Designing a nanobody against a putative acyl carrier protein from Actinomycetes

The starting design was a 125-residue nanobody that met a largely helical face of the target, a putative acyl carrier protein, with all three CDR loops.

Target sequence: MEDRIIAIVLAHTSLGAAGTVLGNDTDLWAAGMSSVHSVNVMMAVEDEFDIEFPEELLTRATFTSVASIAAAVRSQSADVAMASA

Starting nanobody: QVQLQESGGGLVQAGGSLRLSCAASGRTLRYYVIGWFRQAPGKEREFVAAISWSGGSTKYVDSVKGRFTISRDNSKNTVYLEMNSLKPEDTAVYYCGAGAAIVFPDFSDDDADYWGQGTQVTVSS

Every structure and binding outcome here was computed, and none was measured. Residues are numbered sequentially along each chain, not by an antibody scheme.

In CDR1, Y31 lay against target V39, M42, M43 and E46 and hydrogen-bonded to E46, while R27 touched target M43 and Y32 touched target V39. Binder R30 formed salt bridges with target E46 and E52 and a hydrogen bond to the F53 backbone. In CDR2, S52 and S54 hydrogen-bonded to target E55. In CDR3, A100 met target S35, D113 met target V36, and I102 rested on target W29, S35, T59 and R60.

Each candidate was compared with the template, the best design up to that point.

1. Introducing G55S gave no real shift in predicted binding. The new CDR2 serine touched target E55, where glycine had made no steady contact, but binder S52 and S54 lost their hydrogen bonds to that glutamate. Gain and loss may have cancelled, and the change was dropped.

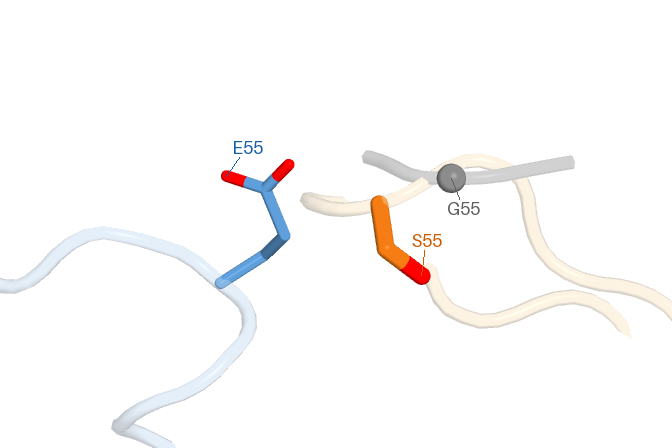
G55S beside target E55, with the old residue in gray, the new side chain in orange and the target in blue. Each close-up shows one of several predicted models, with close polar atoms joined by dashes; some don't hold up in repeat predictions, and the text doesn't count them.

2. Given S52T, the candidate was expected to roughly equal the template. Threonine retained a hydroxyl and the hydrogen bond to target E55, although binder S54 lost its own. The template stayed.

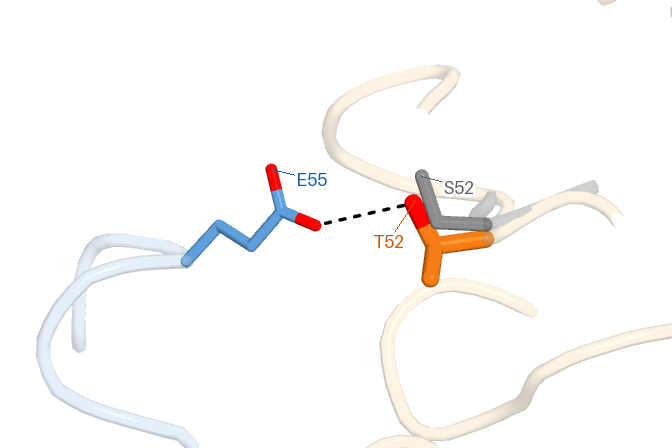
S52T beside target E55.

3. F107L — predicted call: about the same. Neither side chain at this CDR3 position steadily contacted the target. Binder R27 left target M43 and binder S52 lost its bond to target E55, at no evident cost. F107 was retained.

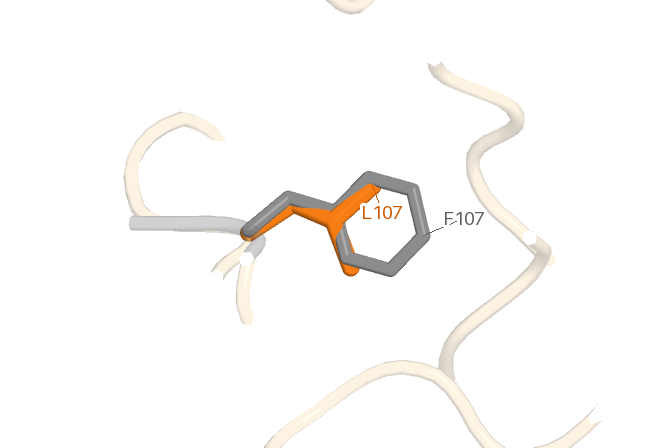
F107L, with no target residue near enough to draw.

4. The predicted consequence of Y31V/G55H was weakened binding, and both changes were discarded. The complex could not be modelled reliably, so the new contacts were unknown. Valine lacks the reach and hydroxyl that tyrosine used on the target helix, a plausible cost, but the histidine may also have contributed.

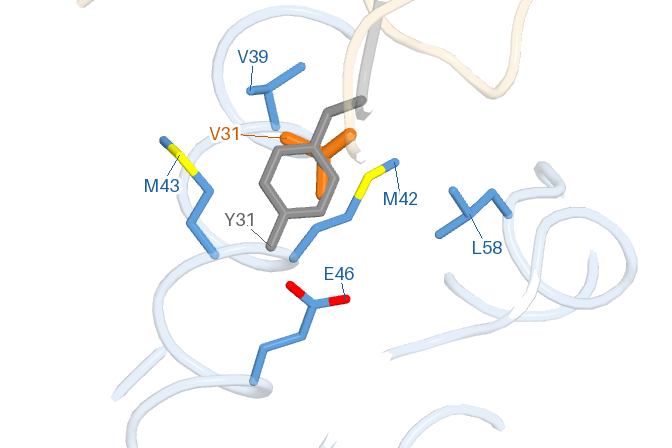
Y31V with target V39, M42, M43, E46 and L58.

5. With R30N/Y31M in place, computed binding was far weaker than for the template, which stayed. Again no dependable placement emerged. Asparagine cannot form arginine's salt bridges, and methionine has no hydroxyl, so the pair probably gave up CDR1's polar hold on target E46.

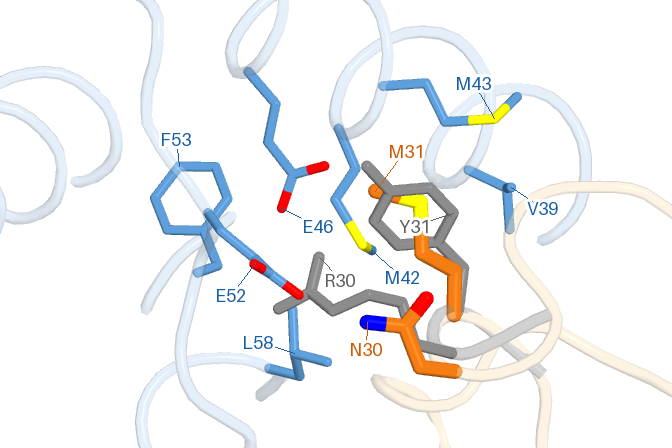
R30N/Y31M with target residues including M42, M43, E46, E52 and F53.

6. Introducing S54V/D113S improved predicted binding, and this became the template. Valine gave up serine's hydrogen bond but lay against both target E55 and L58, while binder S57 picked up a bond to E55. Binder S113 only grazed target V36, and binder R30 lost its salt bridge to target E52. Nonpolar contact with leucine may have helped, as may removing a negative charge near an acidic target; the two changes were not separated.

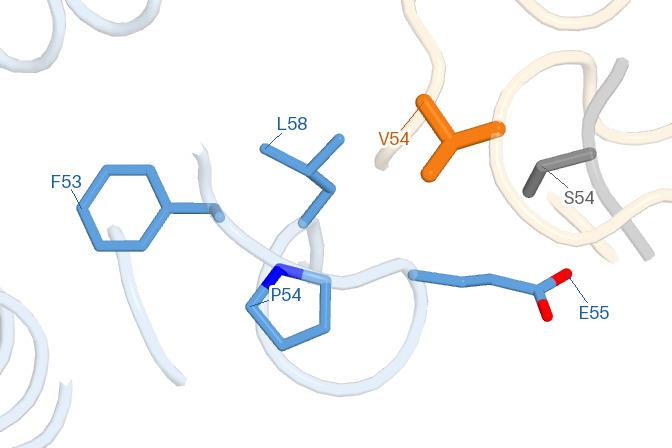
S54V with target F53, P54, E55 and L58.

7. Given Y31L, the candidate was expected to fall short of the template and was set aside. Leucine kept target V39, M42 and M43 and added L58, but lost both the packing and the hydrogen bond to E46. Elsewhere, binder I102 replaced V54 against target L58, and the binder G55 backbone bonded to target E55. These gains apparently did not cover the losses.

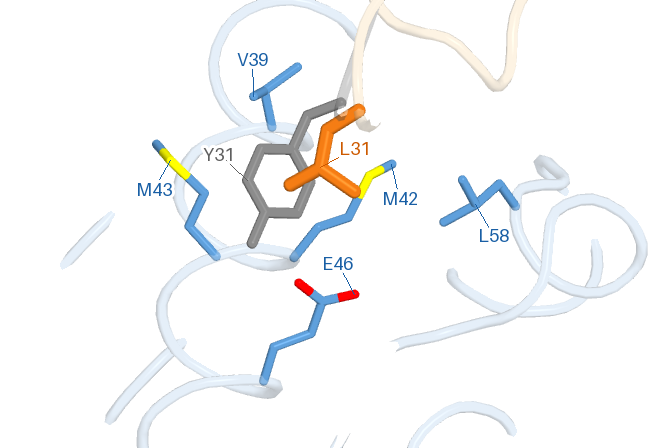
Y31L with target V39, M42, M43, E46 and L58.

8. V54I/G55Y/S113V — predicted call: far worse. Binder I54 no longer reached target L58, binder Y55 leaned on target E55, and binder V113 met target V36. Binder Y31 also lost target V39. Extra bulk in CDR2 may have disturbed the fit, though no single change could be blamed. None was kept.

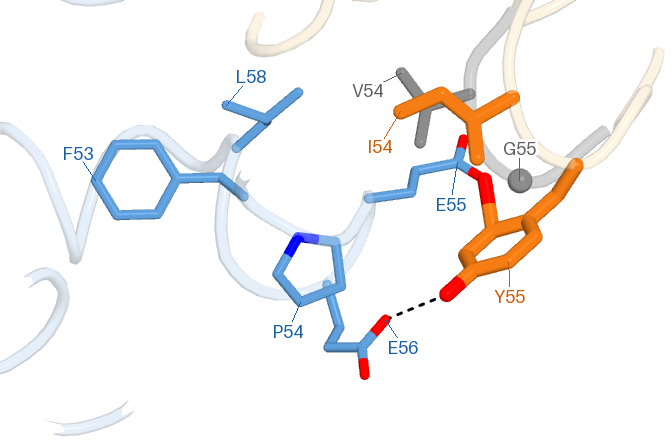
V54I/G55Y with target F53, P54, E55, E56 and L58.

9. The predicted consequence of A101I was strengthened binding. Alanine at this CDR3 position had scarcely reached target L58, whereas isoleucine settled against both M42 and L58. The larger aliphatic side chain probably filled space over this hydrophobic patch, and it joined the template.

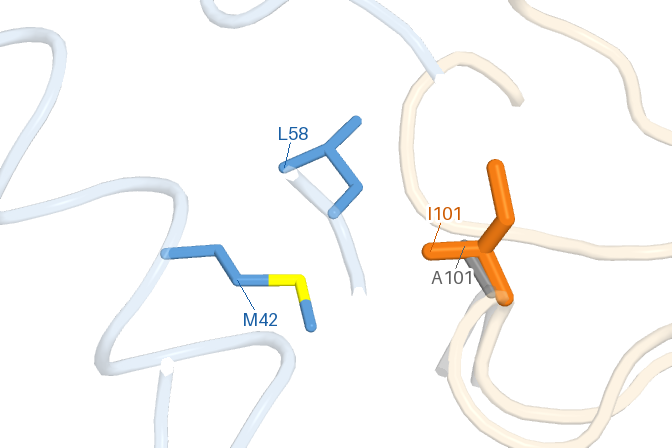
A101I with target M42 and L58.

10. With Y31L in place on the updated template, modelled binding was weaker. Leucine again traded target E46 for L58. Binder R27 and R30 gained salt bridges to target D47 and E52 respectively, while hydrogen bonds from binder R27 to target N40 and binder S57 to target E55 disappeared. The repeat suggested that tyrosine's hold on E46 mattered, and Y31 stayed.

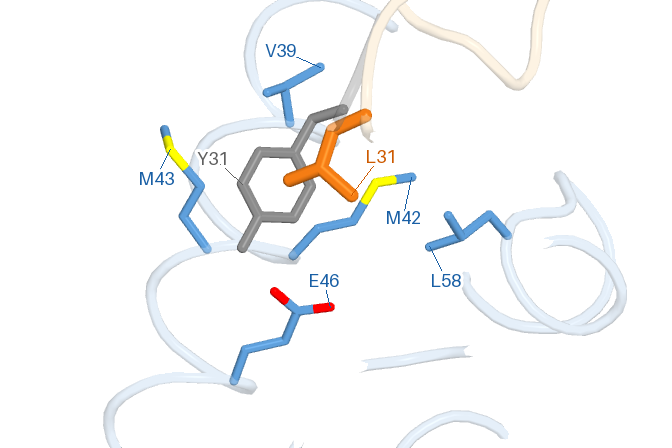
Y31L among target V39, M42, M43, E46 and L58.

11. Introducing Y32L/S52G brought a decline in predicted binding, so neither change was kept. Leucine only brushed target V39, where the ring had rested, and glycine had no hydroxyl to offer target E55. Binder T28 gained contact with target V39 and M43, seemingly too little to compensate. Either change could have been responsible.

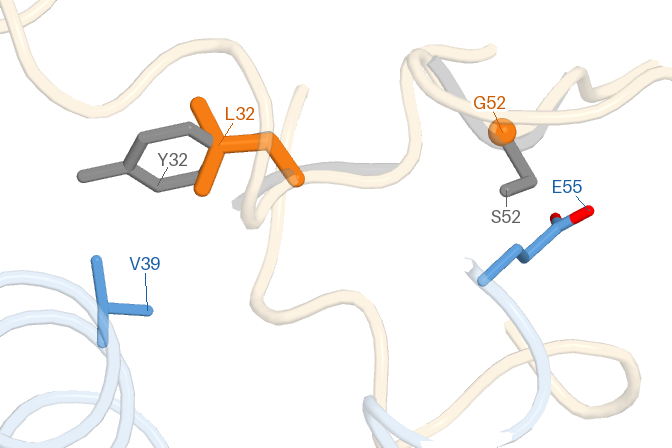
Y32L/S52G with target V39 and E55.

12. Given S52T/G55S, the candidate was expected to surpass the template, and it took over. Binder T52 kept the hydrogen bond to target E55 and added packing, while binder S55 bonded to it through both backbone and side chain. The binder V54 backbone joined in as S57 let go, and binder R27 lost target N40 and M43. A carboxylate can accept several hydrogen bonds, so this cluster of donors plausibly suited it. Each change had been neutral alone on the starting design, so the gain may have required the pair, the intervening changes, or both.

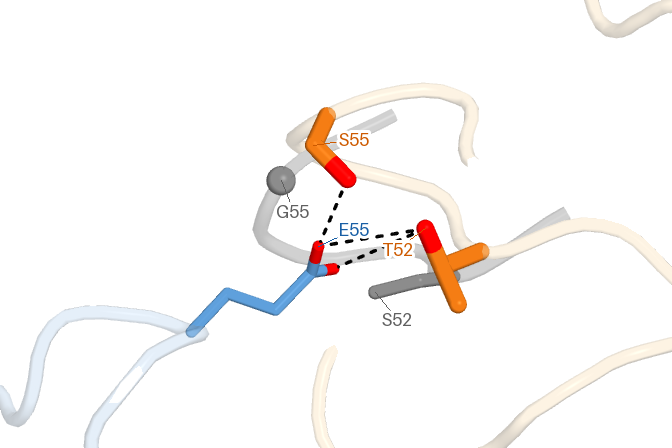
S52T/G55S with target E55.

13. Y31L/V33T/I102L — predicted call: better. In CDR3, L102 kept target W29, M42, T59 and R60 and exchanged S35 for S38 and F63. Target S35 lost binder A100 but gained a hydrogen bond with binder D111. Binder L31 once more traded target E46 for L58, and position 33 made no steady contact before or after. Since Y31L alone had twice been unfavorable, L102 reaching the aromatic F63 was an attractive explanation, but it was never isolated. All three changes were carried forward.

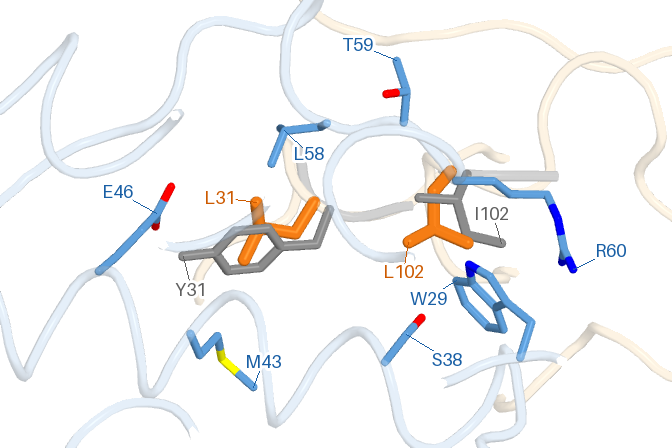
Y31L/I102L with target residues including W29, S38, M43, E46 and L58.

14. The predicted consequence of V54A was roughly preserved binding. By now valine only skimmed target E55; alanine made contact with it, and binder T52 added packing there. Position 54 seemed to need little bulk in this setting, and the template kept valine.

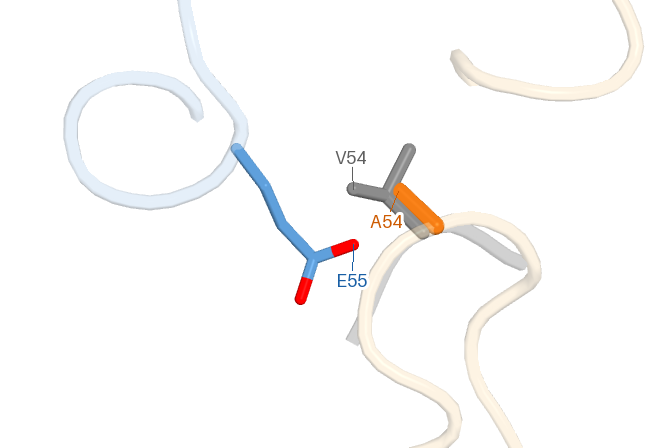
V54A beside target E55.

15. With I101Y in place, computed binding was far weaker, and isoleucine stayed. Tyrosine still touched target E55 and L58 and added a hydrogen bond to E55, but lost M42. Binder T52 lost its bond to target E55, binder L31 left target V39, and binder L102 left target F63. The ring probably fitted the hydrophobic patch poorly and unsettled its neighbors.

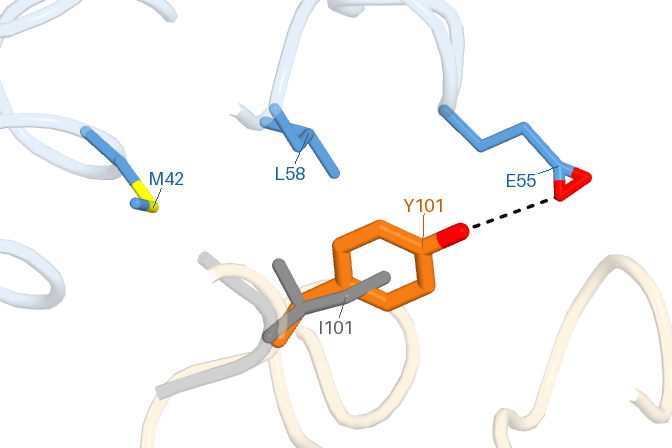
I101Y with target M42, E55 and L58.

16. Introducing T28K gave an improvement in predicted binding, and the change was kept. This CDR1 lysine preserved threonine's contact with target M43 and added salt bridges to E46 and D47, a likely source of the gain. Its hydrocarbon stem suits methionine, and its charged tip suits the acids. Binder R27 also paired with target D47, binder L31 reached target E46, and binder A100 replaced L31 against target V39.

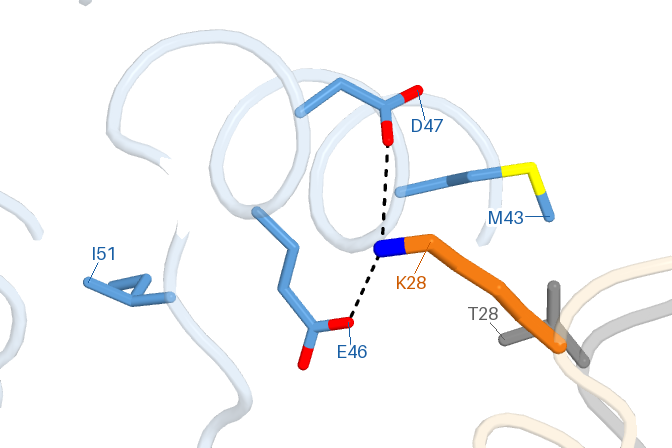
T28K with target M43, E46, D47 and I51.

The best design was candidate 16, carrying T28K/Y31L/V33T/S52T/S54V/G55S/A101I/I102L/D113S. It was predicted to bind far better than the start, and its interface was modelled with confidence.

Final nanobody: QVQLQESGGGLVQAGGSLRLSCAASGRKLRLYTIGWFRQAPGKEREFVAAITWVSGSTKYVDSVKGRFTISRDNSKNTVYLEMNSLKPEDTAVYYCGAGAILVFPDFSDDDASYWGQGTQVTVSS

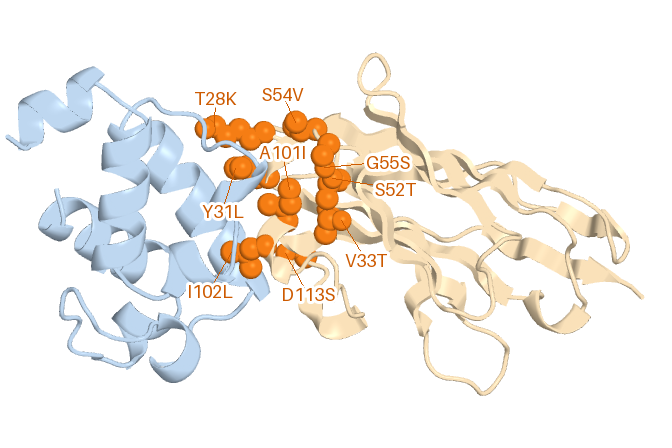
The final complex, with the target in pale blue, the binder in pale orange and side chains that differ from the start as orange spheres.

For this target, the predictions favored an aliphatic center with polar contacts on either side. Binder I101 covered target M42 and L58, and binder L102 reached target W29 and F63. In CDR1, the favored design placed positive side chains at 27, 28 and 30 against target E46 and D47, with Y32 on target V39. In CDR2, it placed small hydroxyl-bearing residues at 52 and 55 around target E55. Binder position 31 appeared to need a sizeable hydrophobic side chain over target M42 and M43: tyrosine beat leucine in direct comparisons, and leucine advanced only alongside other changes.

The predictions argued most clearly against tyrosine at binder position 101. With less certainty, because the changes came in groups, they also disfavored bulky rings at 55, valine or methionine at 31, and giving up R30, Y32 or the hydroxyl at 52.